User: Which surface of the target does the binder cover? The target is the GAF domain of ethylene receptor 2 from rice (Oryza sativa subsp. japonica), and the design is a 63-residue minibinder.

Target: DRHTILYTTMVELSKTLELQNCAVWMPSESGSEMILTHQLRQMETEDSNSLSIAMDNPDVLEIKATKDAKVLAADSALGIASRGKLEAGPVAAIRMPMLKASNFKGGTPEVMETSYAILVLVLPEDGSLGWGEEELEIVEVVADQVAVAL

Starting binder: NEDEEEEEEVEEFLERLARWADTSRSARLFYKFMTRLFERFGDDEEFIRLLLRLFRRFLRRRQ

Predicted structure:
């Protein structure tokens, strides 16, 4: 099962890097916002409302523009929203391209709009890991290969 | 026996990765990640293909 493989891959990445949380943001249907759609670890979040960030937010634009993983600034809106109420350490984000599921429903794919997600990876405040080149390399390899499989 | 060949191929792959794990911290982290994946779904053909692609991609980035 493809979904199970993808989910499990992200879970094991989270364990390997000792992540406190991994949040998935996807563009809204209108394209005006990024919507928090998933979290790998269900932390006691106080965001019972849907969290959203404007598409023109500088952090969102920066992450959309590159395939590289980026360490977010401490005051990043995307990073703060992804942490919730957790005491968190450094945060990184990466763009993950995805195909829309419905673009194969009519037989031949006639419009292949590339969907994407932004993965936000949260390290714990008191952890021993940081976002060094080694940690980012693993994130980039996994995101790239998972995205191709989608 | 194609299923047996794939399992032997994965075992050889993991042994090579374990030897590479001593070469750097990123190799050790990647080895830990790959063995966790293999322990969870080592008999799933789609998963084995993903695992091999991840390894090849990781090696290309390092070399």
């Amino acid at each position: 099962d493809r979904h199970t493989i993808l989910y499990t891959t992200m879970v094991e990445l989270s364990k390997t890097l000792e992540l406190q949380n991994c949040a998935v943001w996807m563009p809204s249907e209108s394209g005006s916002e990024m919507i928090l759609t998933h979290q790998l670890r269900q932390m006691e979040t106080e965001d019972s409302n849907s969290l959203s960030i404007a598409m023109d937010n500088p952090d969102v634009l920066e992450i959309k523009a590159t395939k590289d993983a980026k360490v977010l600034a401490a005051d990043s809106a995307l990073g703060i929203a992804s942490r919730g109420k957790l005491e968190a350490g450094p945060v990184a984000a990466i763009r993950m391209p995805m195909l829309k599921a419905s673009n194969f429903k009519g037989g031949t794919p006639e419009v292949m709009e590339t969907s994407y997600a932004i993965l936000v990876l949260v390290l714990p405040e008191d952890g021993s890991l940081g976002w060094g080149e080694e940690e980012l390399e693993i994130v980039e390899v996994v995101a790239d290969q998972v995205a191709v499989a989608l | 026996n194609e299923d047996e060949e794939e399992e032997e191929e994965v075992e050889e792959f993991l042994e090579r990765l374990a030897r590479w794990a001593d070469t750097s911290r990123s190799a050790r982290l990647f080895y830990k990640f790959m063995t966790r994946l293999f322990e969870r779904f080592g008999d799933d053909e789609e998963f084995i293909r993903l695992l091999l692609r991840l390894f090849r991609r990781f090696l290309r980035r390092r070399q």

Advisor: The site is a helical surface formed by the two ends of the target's sequence, roughly Thr4 to Leu17 and Glu134 to Ala149. It mixes hydrophobic and polar side chains, including several glutamates. All structures and binding effects here are model predictions, with no assay behind them. Each mutant is built on, and compared with, the best design so far, called the reference.

User: What does F33I do in the binder's second helix?

Advisor: It is inferior by the score. It trades an aromatic ring for a branched side chain, but neither this mutant nor the start docks reliably, so contacts cannot say why.

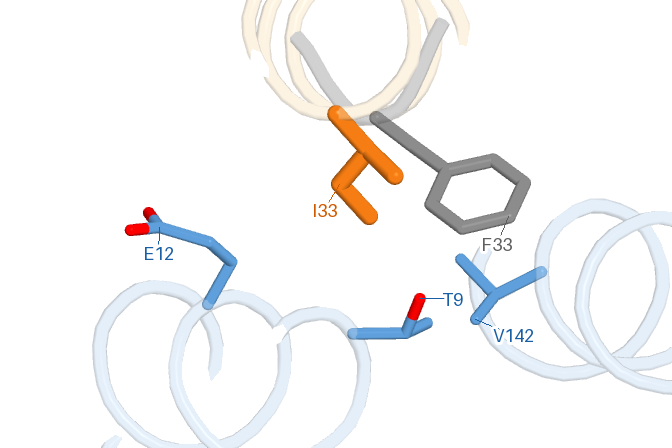
F33I near target Thr9, Glu12 and Val142, with the old binder overlaid on the new pose; close-ups show old side chains gray, new ones orange and target residues blue. Throughout, dashed lines are the polar contacts of just the one model drawn; only those that persist from model to model count as bonds in the text.

User: And R36W, in the same helix?

Advisor: The score is essentially unchanged. Replacing a positive charge with a large ring leaves the binder's placement uncertain.

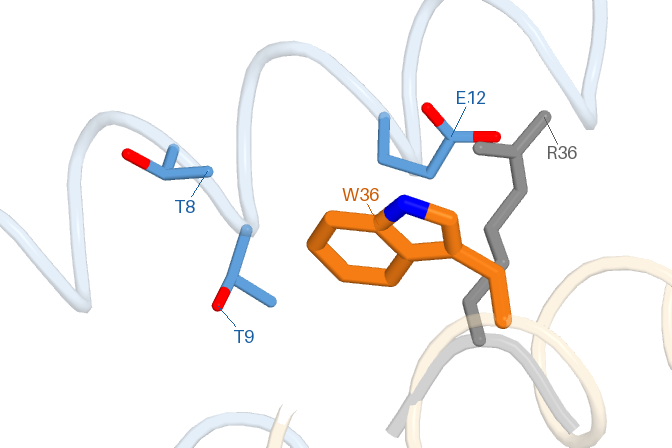
R36W near target Thr8, Thr9 and Glu12, with the old binder overlaid on the new pose.

User: What about R61K, in the third helix?

Advisor: No real change in binding is predicted. Lysine keeps the charge, and the pose remains unresolved.

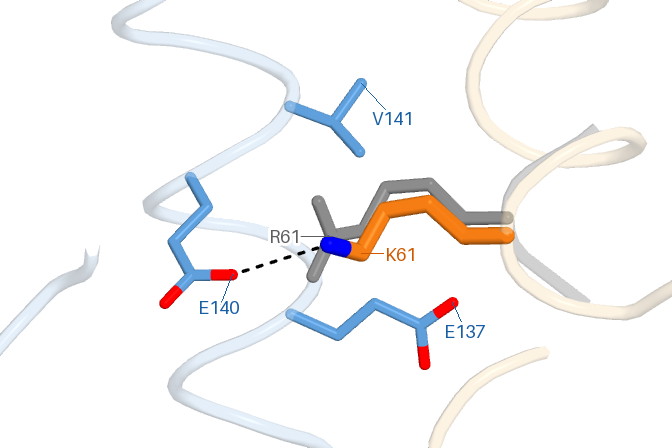
R61K beside target Glu137, Glu140 and Val141.

User: How does R25K/F33Y/R40K fare?

Advisor: It is level with the reference. These conservative second-helix substitutions preserve two charges and a ring, without producing a dependable pose.

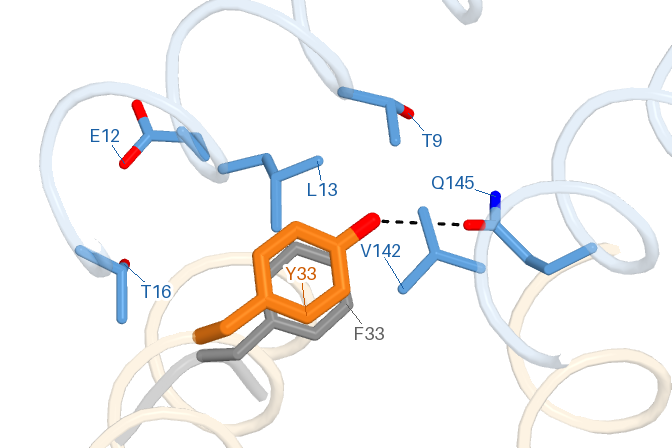
F33Y among target Thr9, Glu12, Leu13, Thr16, Val142 and Gln145.

User: And F33N/R40E?

Advisor: This pair is predicted to diminish binding. It removes a hydrophobic ring and reverses a charge, but with no trustworthy pose, neither can be singled out.

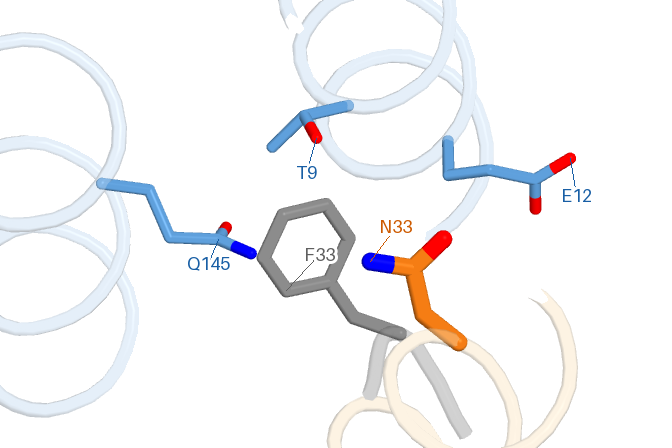
F33N near target Thr9, Glu12 and Gln145, with the old binder overlaid on the new pose.

User: What happens with F33K/F41A/R57K?

Advisor: By the score, it is inferior. The second helix loses two aromatic rings while binder position 57 stays long and positive. Docking is still too uncertain to supply a reason.

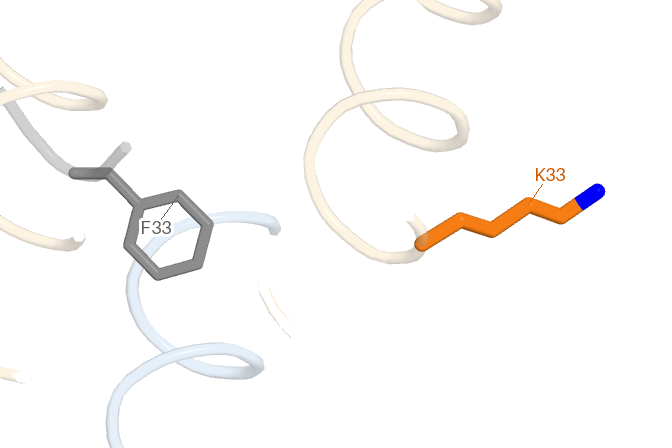
F33K, with the old binder overlaid on the new pose and no target residue close enough to draw.

User: And K32P/F41Y/L54R?

Advisor: The prediction is diminished binding. Proline could disrupt the second helix, and arginine puts a charge in place of a third-helix leucine, though there is no settled pose to check either idea against.

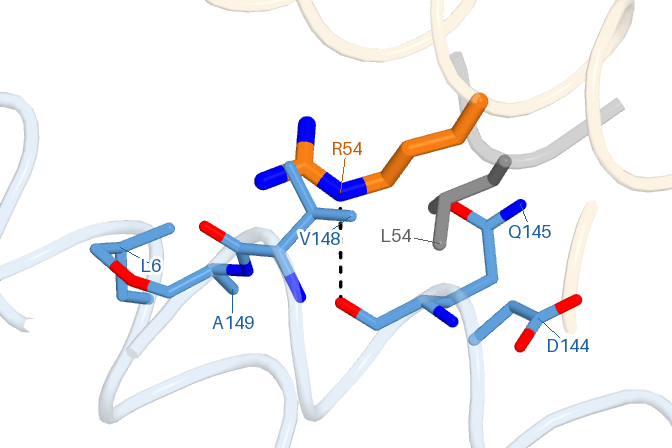
L54R near target Leu6, Asp144, Gln145, Val148 and Ala149, with the old binder overlaid on the new pose.

User: What does R57S do?

Advisor: It is predicted to boost binding greatly, and becomes the reference. The binder now adopts a well-defined pose, with its Ser57 resting against target Gln145. A plausible inference is that a short side chain lets the third helix approach the target where a long one gets in the way.

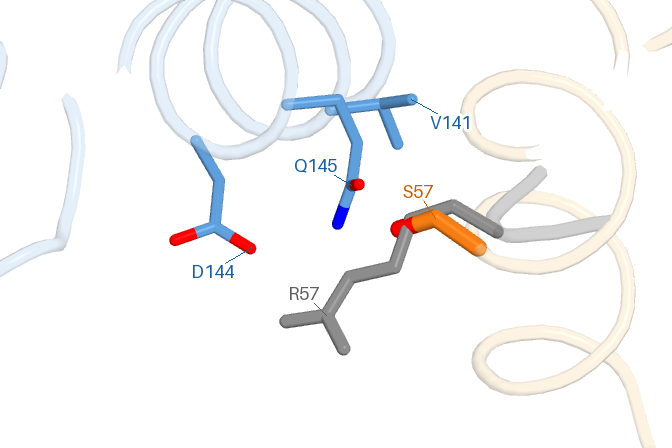
R57S beside target Val141, Asp144 and Gln145.

User: What about L50P, also in the third helix?

Advisor: It is far inferior by the score. Binder Leu50 only grazes target Ile5, Thr9, Gln145, Val146 and Ala149, yet the mutant loses its defined pose. Proline lacks a backbone amide hydrogen, so it probably distorts the helix.

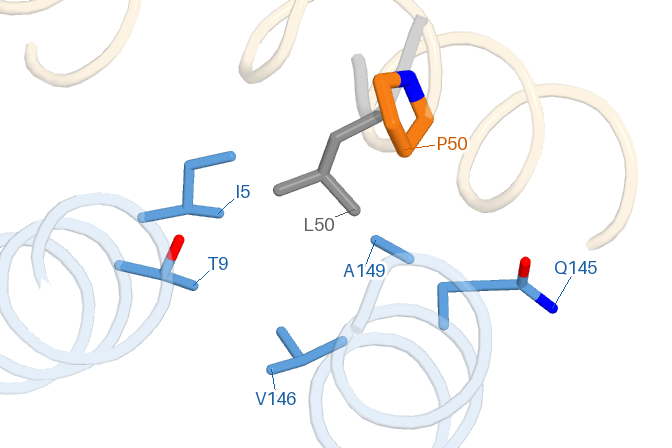
L50P near target Ile5, Thr9, Gln145, Val146 and Ala149, with the mutant overlaid on the earlier pose.

User: And E6Y/L50F?

Advisor: The two designs are about even, so neither substitution is kept. Binder position 6, in the first helix, makes no lasting target contact either way. Phe50 presses against the five target residues that leucine brushes, and binder Arg40 gains packing with target Glu12. However, binder Phe30 loses target Val141, and binder Leu54 loses target Val141 and Val142. The gains and losses may cancel.

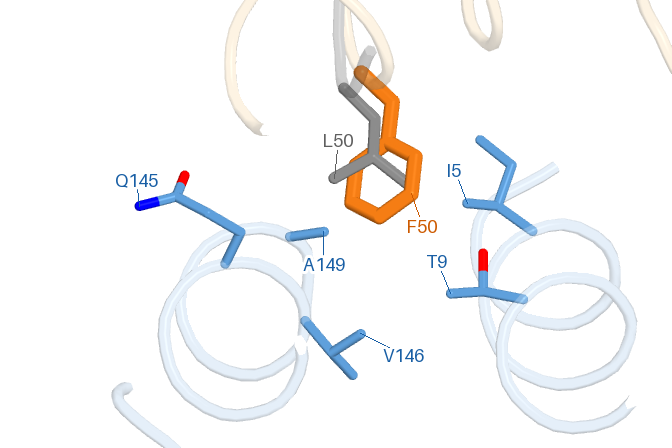
L50F among target Ile5, Thr9, Gln145, Val146 and Ala149.

User: How does R36H/F58I do?

Advisor: It is predicted to diminish binding sharply. In the reference, binder Arg36 lies against target Glu12 and Lys15, forming a salt bridge with the glutamate despite the lysine's like charge. Binder Phe58 leans on target Glu137. The mutant has no reliable pose, perhaps because histidine is shorter and mostly neutral, or because isoleucine covers less surface.

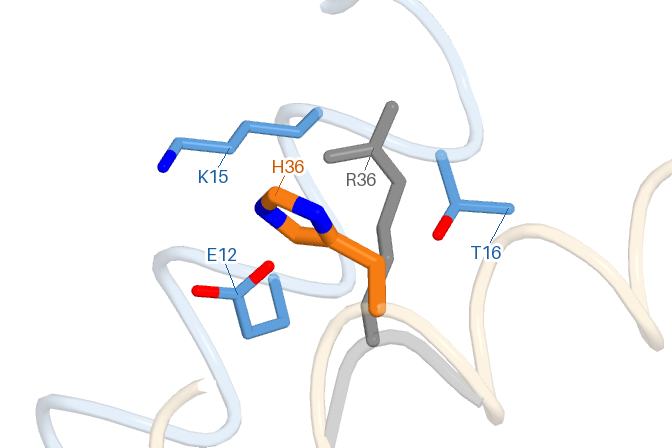
R36H near target Glu12, Lys15 and Thr16, with the mutant overlaid on the earlier pose.

User: And S26Y/F33N/R61F?

Advisor: By the score it is much inferior. In the reference, binder Ser26 touches target Glu134 and hydrogen-bonds to Glu137. Binder Phe33 nestles among target Thr9, Glu12, Leu13, Thr16 and Val142, while binder Arg61 pairs with target Glu140 and lies along Val141. The mutant's placement becomes uncertain. Crowding at 26, lost hydrophobic packing at 33 or the missing charge at 61 could each contribute.

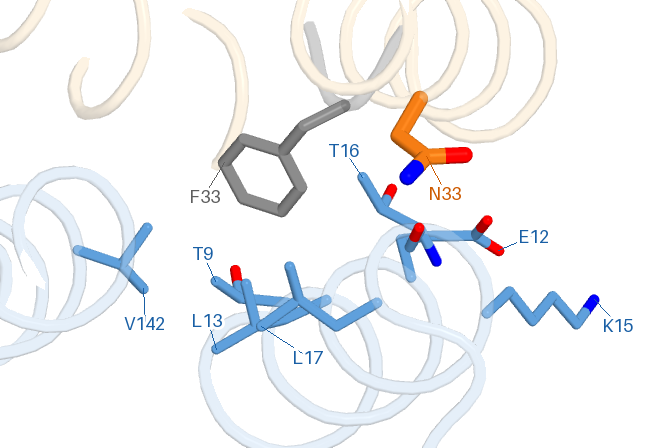
F33N near target Thr9, Glu12, Leu13, Lys15, Thr16, Leu17 and Val142, with the mutant overlaid on the earlier pose.

User: What about F33L/L54A/R61E?

Advisor: It is predicted to diminish binding heavily, and no clear pose survives. Leucine is smaller than the binder's Phe33 ring, and alanine is unlikely to replace binder Leu54's packing against target Val141, Val142 and Gln145. Binder Glu61 would bring a like charge toward target Glu140, where arginine forms a salt bridge. Their separate effects are unknown.

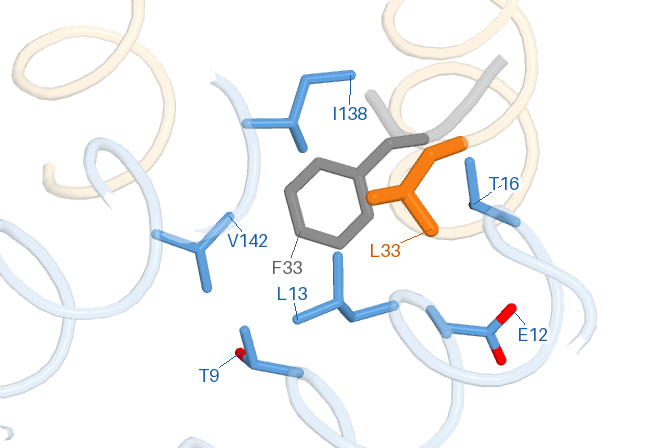
F33L near target Thr9, Glu12, Leu13, Thr16, Ile138 and Val142, with the mutant overlaid on the earlier pose.

User: What does F30L/R40Q/F41Y do?

Advisor: It is far superior by the score, and all three substitutions join R57S in the reference. Binder Gln40 hydrogen-bonds to target Glu12, giving up arginine's salt bridge there and its packing on target Thr8, but also removing a positive charge near target Lys15. Binder Tyr41 keeps phenylalanine's contact with Thr8. Binder Leu30 merely skims target Ile138, whereas Phe30 sits against both Ile138 and Val141.

Elsewhere, binder Leu29 trades target Glu134 for Leu17, binder Phe47 gains target Thr8, and binder Arg53 gains target Gln145. Less repulsion and a better seating of the helices may explain the result, but no single substitution can be credited.

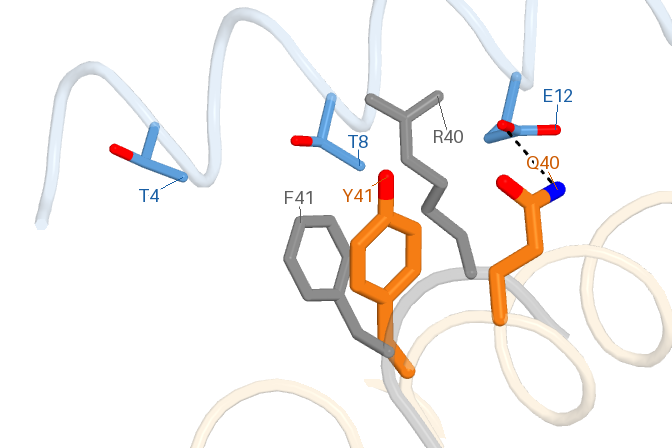
R40Q and F41Y beside target Thr4, Thr8 and Glu12.

User: And E46K/R53M/R62E, along the third helix?

Advisor: It is inferior by the score. Binder position 46 touches target Ile5 with either charge. Met53 retains packing against target Gln145 and Val148, but loses arginine's hydrogen bonds to Gln145, including one to its backbone. Binder Glu62 puts a negative charge near target Glu137, which Arg62 only just reaches.

Binder Ser57 gains a hydrogen bond to Gln145 and binder Phe58 picks up target Ile138, while binder Phe33 loses target Thr9. The lost hydrogen bonds and new repulsion may outweigh the gains.

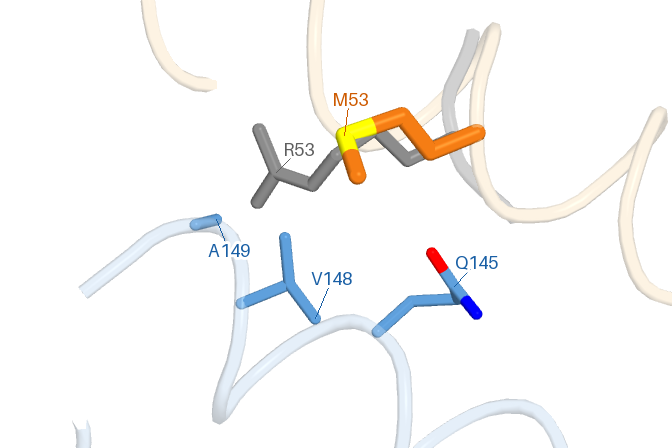
R53M beside target Gln145, Val148 and Ala149.

User: How does L37I/L50F fare?

Advisor: It is predicted to boost binding, and both substitutions are kept. Binder Ile37, in the second helix, rests against target Glu12 as leucine does. Binder Phe50 extends leucine's contact with target Gln145 to Ile5 and Val146, although binder Arg61 loses a salt bridge to target Glu137. The ring may bridge the two target segments better, but L50F brings no net gain in the earlier pairing with E6Y, so any benefit may depend on its surroundings.

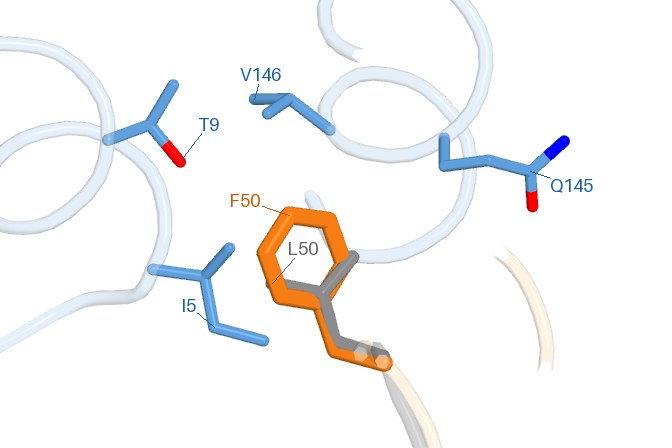
L50F among target Ile5, Thr9, Gln145 and Val146.

User: Which design is best overall?

Advisor: The one carrying F30L/L37I/R40Q/F41Y/L50F/R57S. It is far superior to the start by the score, and its interface is predicted with confidence.

Final binder: NEDEEEEEEVEEFLERLARWADTSRSARLLYKFMTRIFEQYGDDEEFIRFLLRLFRSFLRRRQ

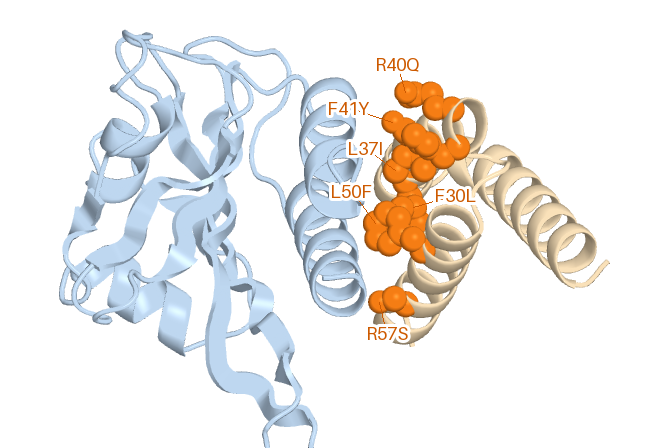
The final complex, with the target pale blue, the binder pale orange and side chains that differ from the start as orange spheres.

User: So what does this target want from a binder?

Advisor: The predictions favor a hydrophobic center on the binder's second and third helices. Binder Phe33 covers target Thr9, Glu12, Leu13 and Val142, and binder Leu54 and Phe58 meet target Val141. Binder Leu29 reaches target Leu17 and Ile138, while the rings at 41, 47 and 50 cover the patch around target Ile5 and Thr8.

The clearest single lesson is a small side chain at binder position 57, facing target Gln145. Around the rim, the favored design places arginines 25, 61 and 62 against target glutamates, and uses Ser26, Gln40 and Arg53 for hydrogen bonds to target Glu137, Glu12 and Gln145, respectively.

The predictions argue against proline within these helices, shrinking Phe33 or Leu54, and acidic residues at 61 or 62, though most of that evidence comes from combined substitutions.